The binder covers a surface of the target, an intein C-terminal splicing domain-containing protein, where a hydrophobic patch formed by strands and a neighbouring loop is bordered by acidic side chains. All structures and binding effects described here are computational predictions, and none comes from experiment.

Target sequence: MILTAAGLVAIENIKAGDKVIATNPETFEVAEKTVLETYVRETTELLHLAINGEVIKTTFEHPFYVKDVGFVEAGKLQVGDKLVDSKGKVLVVEEQKLEITDEPVKVYNFKVDDFHTYHVGKKGILVHNADYNQNGI

Starting design, a 92-residue minibinder: RLARLSPAQRRWVRRTARALPRLGRYGAASRRGQRSRRTRRWIRLIAEQAHRIGERHGLRVPPVEDQARLFDRLLGSDEREIERALAAELQR

Folding the sequences together gives this model.
């Protein structure tokens, strides 16, 4: 789920030209920014991050904003790491588990203009956009 | 050479070879015997899945513990090198 001005939108429904809520990682200004490009790939490895009671499924490579540290790839997060939402509220990584799927599953990402960030999940967790590992995630 | 492998053998090789480089990047892959508990658990999960794929497709694959030891040795190798090592293991 992706935070937009109209509410939460499933990531697979985000298209180029759509607008998302983004946070400037240097100033923490929050604004609507345009999706420039979308990407899809397949994976058999999903990380499950439990963050303030919500489970986010992500790839190893997807960077999450850690308070006072900056962007850290999901695979390098540890329990107790402090993430932030769109309002600067601290969220805590409670658990990280690896799932290996029997069949490949699709994972999605996209590129956001100007701020290069967006917010995932019901709590709006700040993440970096798609400029890591080519085009995908 | 991959043409000599059955479709099931190729699936086993490809799935395993794709997972291990990521595990090496995100685990404590630089020294054997000093991997974190999390990294050891992840290696075992990959080995268990690989074993289940083998069983589902009728492959003769090593026991889970032997696969985990092999995968531990292969952490840090690139995907192509891992594919060769796994194919060699199946061909003996």
């Amino acid at each position: 789920m992706i935070l937009t001005a109209a509410g939460l939108v499933a990531i697979e429904n985000i298209k180029a030209g759509d607008k998302v809520i983004a946070t400037n990682p240097e100033t923490f200004e929050v604004a609507e920014k345009t999706v420039l490009e979308t990407y899809v790939r397949e994976t058999t490895e999903l990380l499950h991050l439990a963050i303030n009671g919500e489970v986010i499924k992500t790839t190893f490579e997807h960077p999450f904003y850690v308070k006072d540290v900056g962007f850290v790839e999901a695979g390098k997060l540890q329990v107790g790491d402090k993430l932030v939402d769109s309002k600067g509220k601290v969220l805590v990584v409670e658990e990280q588990k690896l799932e290996i799927t029997d069949e490949p599953v699709k994972v999605y990402n996209f590129k956001v203009d100007d701020f290069h960030t967006y917010h995932v999940g019901k709590k709006g967790i700040l993440v970096h956009n798609a400029d890591y590992n080519q085009n995908g995630i | 050479r991959l043409a000599r492998l059955s479709p099931a053998q190729r699936r086993w090789v490809r799935r395993t070879a794709r997972a291990l480089p990521r595990l090496g990047r995100y685990g404590a892959a630089s020294r054997r015997g000093q991997r974190s508990r999390r990294t050891r658990r992840w290696i075992r999960l990959i080995a268990e899945q690989a074993h289940r794929i083998g069983e589902r497709h009728g492959l003769r694959v090593p026991p889970v513990e032997d696969q985990a030891r092999l995968f531990d040795r292969l952490l840090g190798s690139d995907e192509r090198e891992i594919e060769r090592a796994l194919a060699a293991e199946l061909q003996r």

Two binder helices meet this surface. On the first, R15, R22 and R25 reach the target's polar border, while Y26 lies against target F60 and the helical residues G75 and K76. On the second, W42, L45 and I46 cover target L47, F60, L98 and I100, flanked by R38 at one end and Q49, R52 and R56 at the other. Each new design is made from, and compared with, the best so far, called the working design.

The first design, Y26N with R38I, ranks far worse than the start. In the working design, binder Y26 rests on target F60 and hydrogen-bonds to E73, while binder R38 bonds to the backbone of target G75 and L77. Asparagine lacks the ring and isoleucine the polar tip, so either loss could matter, but no reliable pose emerges to distinguish them.

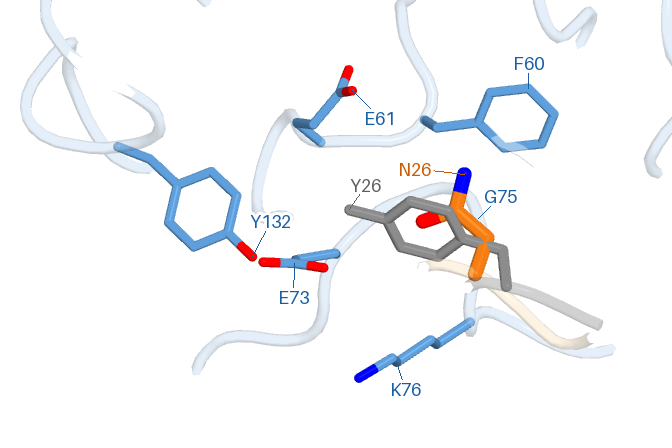
Y26N overlaid on the earlier pose near target F60, E73, G75 and K76, with the old side chain gray, the new one orange and target residues blue. In every panel, a dashed line is a polar contact in that particular model; the discussion ignores those that don't recur across predictions.

L45W with R52Y is expected to be a far weaker binder, and its placement on the target is uncertain. Tryptophan may be too bulky for the spot where leucine meets target L98, and tyrosine cannot reproduce the salt bridge from binder R52 to target D102.

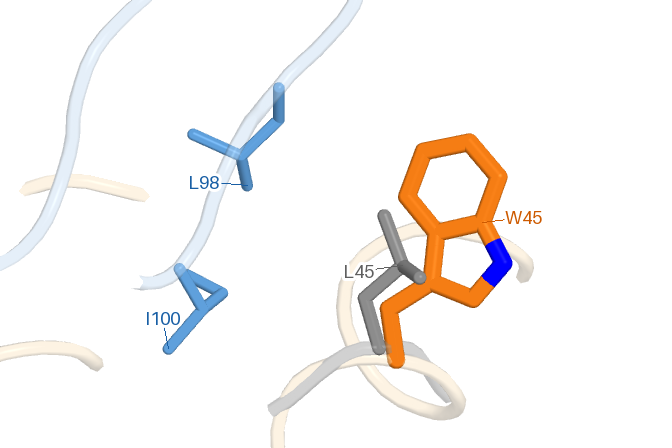
L45W overlaid on the earlier pose, beside target L98 and I100.

Combining R22L and Y26Q gives a design that ranks far worse. Binder R22 normally pairs with target E45 and E61 and, like Y26, leans on target F60. Removing a positive charge and an aromatic ring together plausibly undoes this part of the interface, although there is no dependable structure to confirm it.

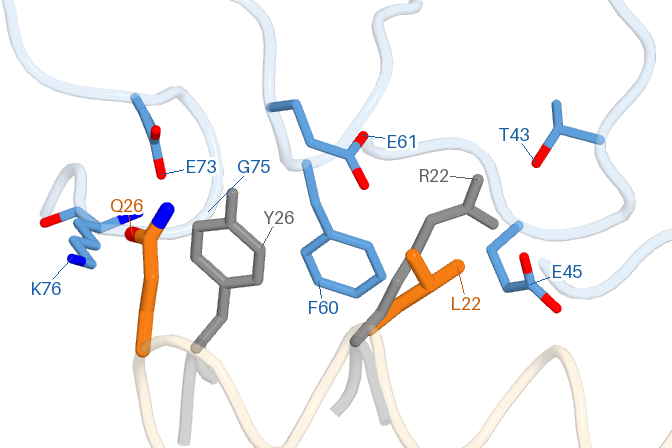
R22L and Y26Q overlaid on the earlier pose, with target E45, F60, E61 and E73.

With R15V and W42K, the design again ranks far worse, and it has no well-defined binding mode. Valine cannot make the hydrogen bonds that binder R15 offers to the backbone of target T101 and D102. Lysine puts a charge where tryptophan covers target L47, F60 and L98, probably a poor match for such a nonpolar site.

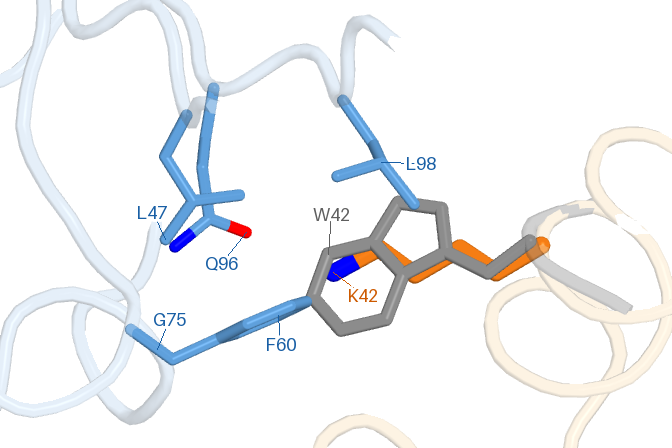
W42K overlaid on the earlier pose, among target L47, F60, Q96 and L98.

R22H and W42T together are expected to make a much weaker binder. Histidine is shorter than arginine and mostly neutral, so it is ill suited to pairing with target E45 and E61, and threonine can cover little of the hydrophobic patch. The modelled complex is too uncertain to show which matters more.

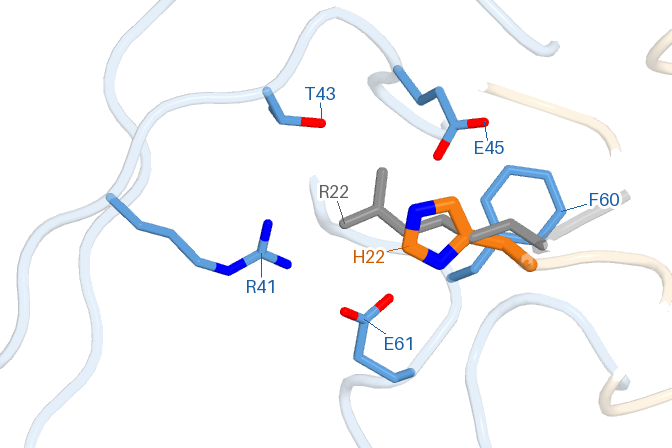
R22H with target R41, E45, F60 and E61.

The design carrying L45D and H57R ranks about level with the working design and is not kept. The binder shifts, with D45 still touching target L98 and now hydrogen-bonding to its backbone. Binder R57 forms salt bridges with target D102 and E103, where histidine has no consistent contact. These gains may be offset by losses elsewhere, including the bond from binder R38 to target Q96.

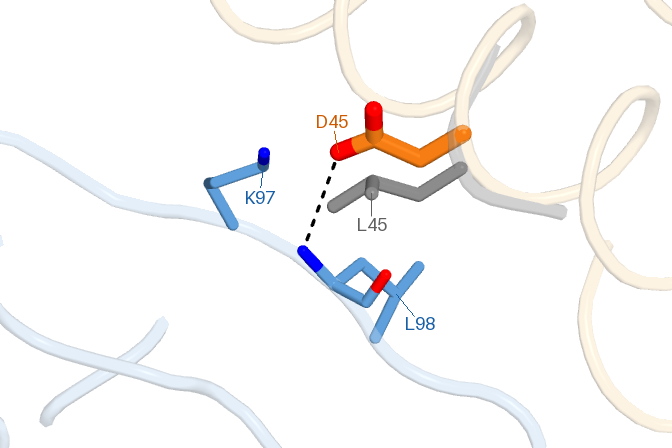
L45D beside target K97 and L98, with the old binder overlaid on the new pose.

Y26I paired with W42Y ranks far worse, and the binder cannot be placed with confidence. Both positions keep substantial nonpolar surface, but isoleucine has no hydroxyl for target E73 and tyrosine offers a smaller ring system than tryptophan. The result suggests that hydrophobic character alone is insufficient at one or both sites.

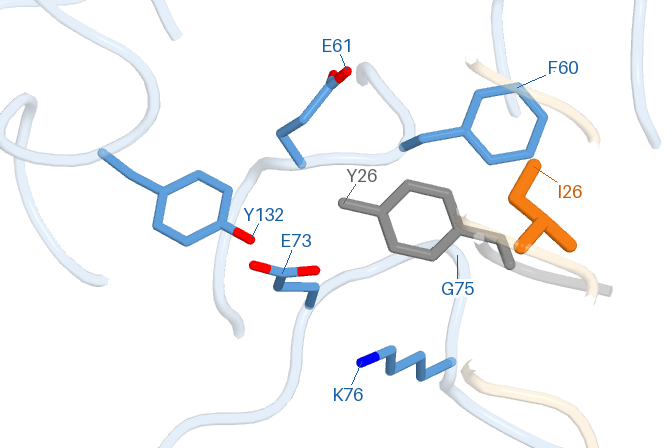
Y26I overlaid on the earlier pose, near target F60, E73, G75 and K76.

Introducing R15N and A19Y leaves the ranking essentially unchanged, so the working design stands. Asparagine gives up the arginine's contacts with target T44, T101 and D102. Tyrosine lies against target E45 and I100, whereas alanine only grazes E45. A loss at one position may be balanced by a gain at the other.

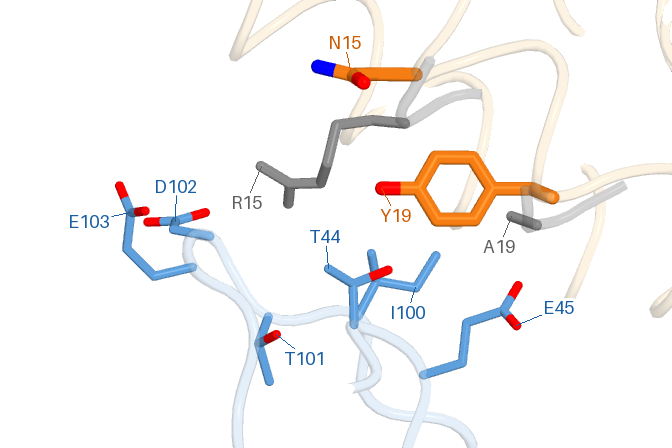
R15N and A19Y with target T44, E45, I100, T101 and D102.

Y26R alone is expected to be a far weaker binder. Arginine might seem suited to the nearby target E61 and E73, yet no convincing pose results. This single mutation shows that binder position 26 matters in its own right, probably because the tyrosine ring fits against target F60, G75 and K76 while presenting its hydroxyl to E73.

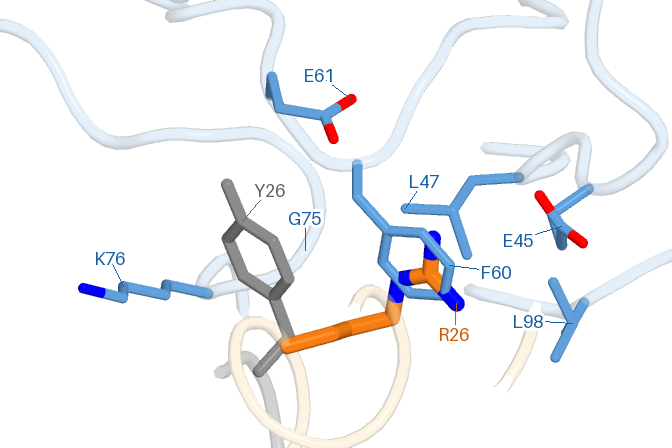
Y26R overlaid on the earlier pose, with target F60, E61, G75 and K76.

L45D by itself ranks worse. It replaces a nonpolar partner for target L98 with a charge, and the pose becomes unreliable. The backbone hydrogen bond seen when H57R accompanies it therefore cannot be assumed here, and the value of this aspartate appears to depend on the rest of the helix.

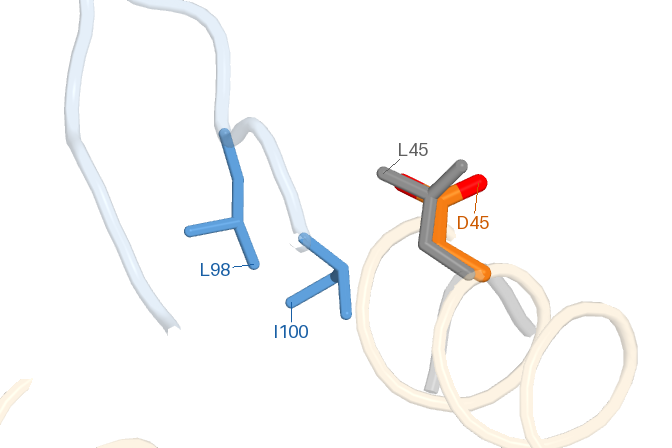
L45D overlaid on the earlier pose, next to target L98 and I100.

L45D combined with Q49E ranks better and becomes the working design. In a shifted pose, binder D45 hydrogen-bonds to the backbone of target L98. Binder E49 lies against target E99 and I100, giving up glutamine's bonds to T101 and D102. On the first helix, R11 gains a salt bridge and a backbone hydrogen bond with target D102, and R18 reaches target E45. Since L45D alone ranks worse, Q49E makes the difference in this background, perhaps by favoring the new pose.

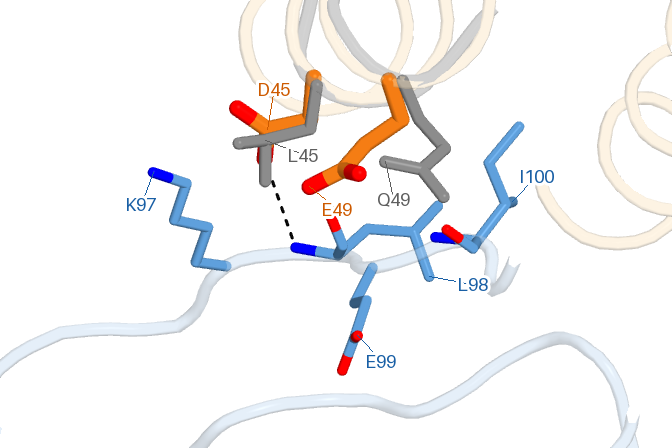
L45D and Q49E along target K97 to I100, with the old binder overlaid on the new pose.

E49G is expected to give a far stronger binder, and it is carried forward. Glycine only brushes target I100, so added contact at this position does not explain the gain. A likely reading is that removing the glutamate relieves repulsion from target E99, or lets the helix sit more comfortably against the strand, enough to outweigh glycine's usual cost to helix stability.

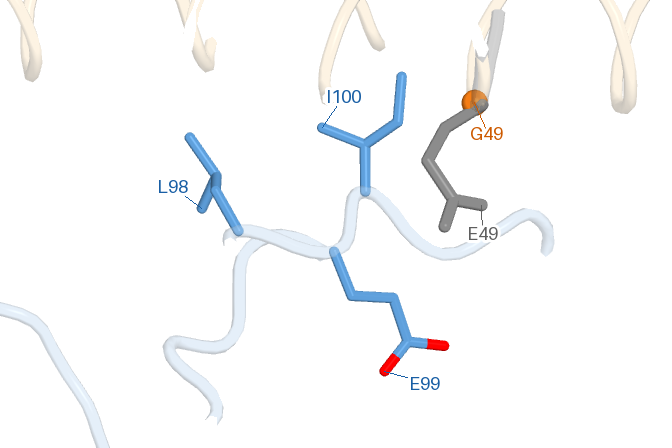
E49G facing target L98, E99 and I100.

Adding L23I and H57R produces a design that ranks worse, and it is set aside. Binder R57 exchanges histidine's hydrogen bond to target D102 for salt bridges with D102 and E103, while I23 makes only glancing contact with target F60 and L98. Binder R38 and W42 also gain bonds to the target backbone. These apparently favorable contacts do not account for the decline.

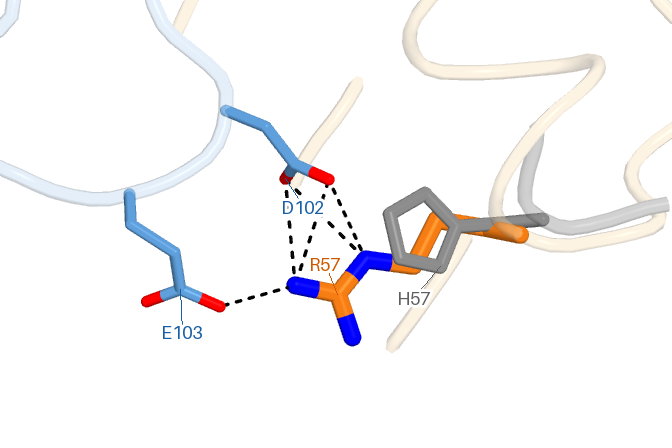
H57R with target D102 and E103.

T16I with H57R ranks better, and both mutations enter the working design. Binder R57 again pairs with target D102 and E103, here also resting against D102, which suits this acidic loop. Neither threonine nor isoleucine at binder position 16 contacts the target consistently, so any effect there is presumably indirect. Because H57R accompanies unchanged, worse and better rankings with different partners, the gain cannot be assigned to it alone.

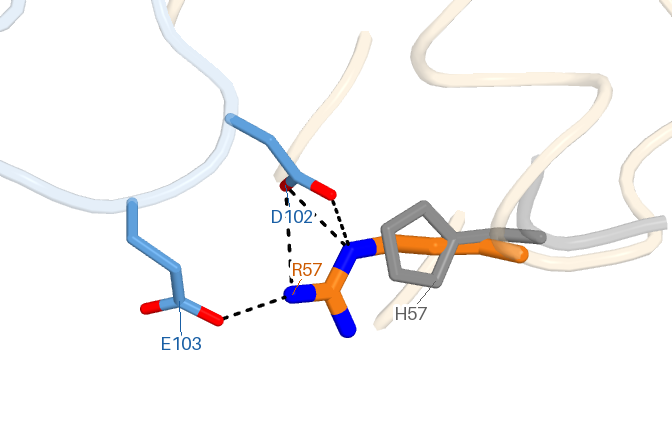
H57R beside the target's D102 and E103.

The single mutation R15Y ranks far worse. Arginine lies against target T44 and hydrogen-bonds to the backbone of T101 and D102, whereas tyrosine engages target I100 instead, and binder I53 loses its contact with I100. The arginine's hold on the loop seems important, which fits the idea that A19Y compensates for its loss in the earlier R15N design.

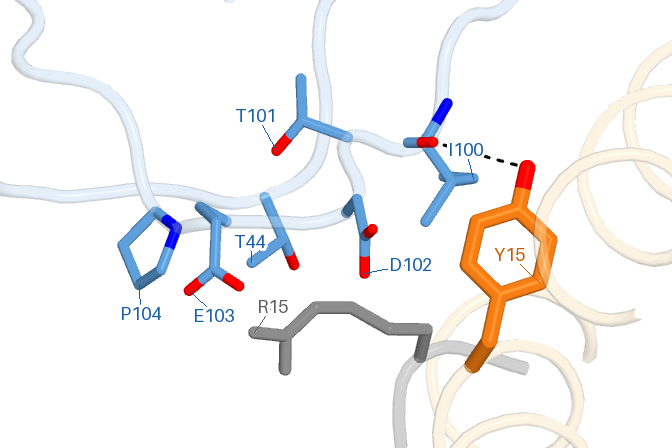
R15Y with target T44, I100, T101 and D102.

R22M is expected to bind about as strongly as the working design, which keeps its arginine. Methionine maintains the contact with target F60 but forfeits the salt bridges to E45 and E61. Those charge pairs may thus add little net benefit in this background, and the earlier declines involving R22L and R22H may owe much to their partner mutations.

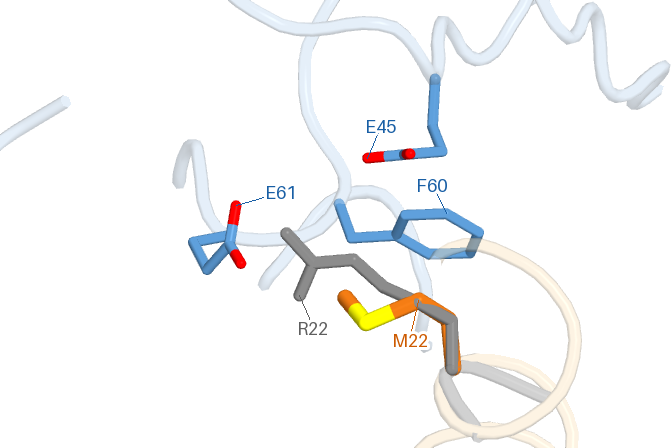
R22M with target E45, F60 and E61.

Y26I together with W42Q ranks worse. Binder I26 still touches target F60, G75 and K76 but loses E73. Binder Q42 hydrogen-bonds to the backbone of target G75 and no longer covers L47, F60 and L98. The binder retains a defined pose, unlike earlier designs mutated at these positions, possibly because the rest of the interface now gives more support.

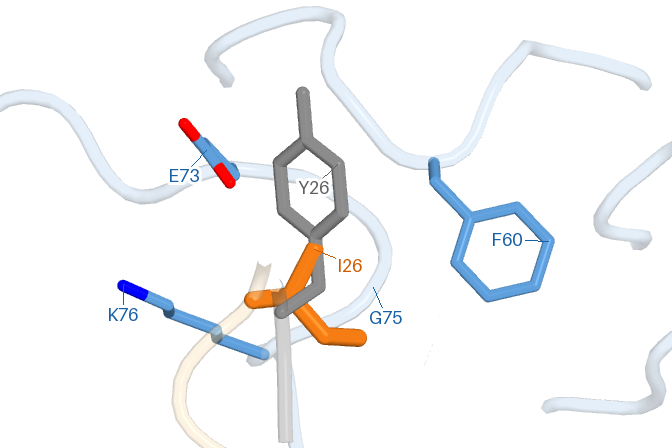
Y26I near target F60, E73, G75 and K76, with the old binder overlaid on the new pose.

A design with L23Y and R38N is expected to be a far weaker binder. Tyrosine, like leucine, scarcely reaches target L98, and the shorter asparagine loses the bond to the backbone of target L77. Binder D45 and E48 gain salt bridges with target K97, but binder R11 releases target D102 and E103. The losses apparently dominate, though neither mutation is isolated.

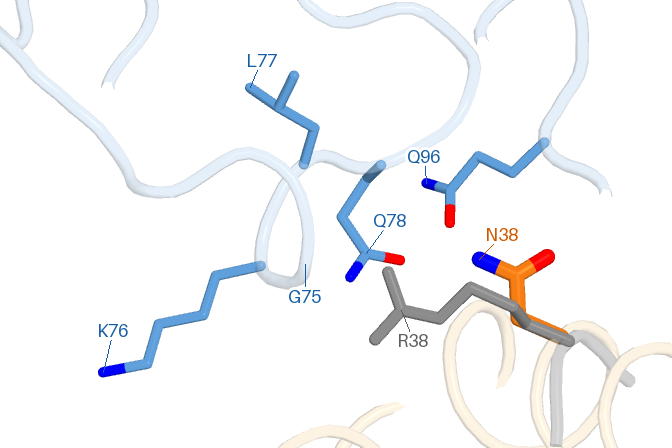
R38N with target G75, L77, Q78 and Q96.

The best design overall carries T16I, L45D, Q49G (reached through Q49E) and H57R. It ranks far better than the start, and its interface is predicted with confidence.

Final sequence: RLARLSPAQRRWVRRIARALPRLGRYGAASRRGQRSRRTRRWIRDIAEGAHRIGERRGLRVPPVEDQARLFDRLLGSDEREIERALAAELQR

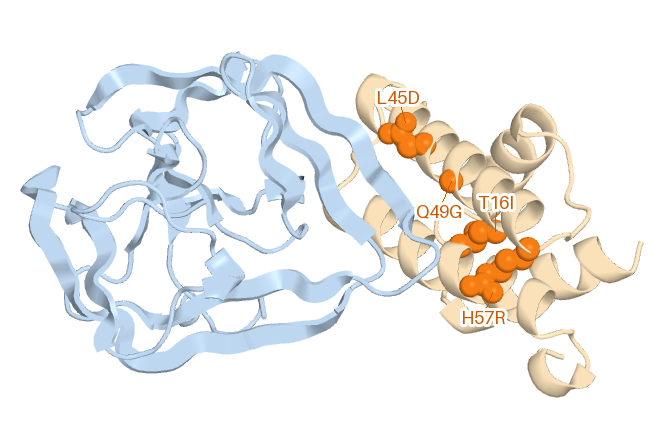
The whole final complex, with the target pale blue, the binder pale orange and side chains that differ from the start shown as orange spheres.

For this target, the predictions favor an aromatic centre: tyrosine at binder position 26, against target F60 and bonded to E73, and tryptophan at 42, over target L47, F60 and L98. Every design replacing either ranks worse, although only Y26 is tested alone. Binder I46 and I53 extend the nonpolar contact to target I100. Along the same strand, glycine is strongly preferred to glutamate at binder position 49, and aspartate at 45 can bond to the backbone of target L98 when accompanied by suitable changes elsewhere on its helix.

Around this centre, the predictions favor arginines that reach acidic side chains or exposed backbone. Binder R11, R15, R56 and R57 converge on the target loop around D102, with the clearest evidence for R15, while binder R38 holds the backbone of target L77. Binder position 22 accepts either arginine or methionine against target F60. The changes to avoid are shrinking or charging the central aromatics, removing the backbone-binding arginines without compensation, and placing aspartate at binder position 45 in isolation.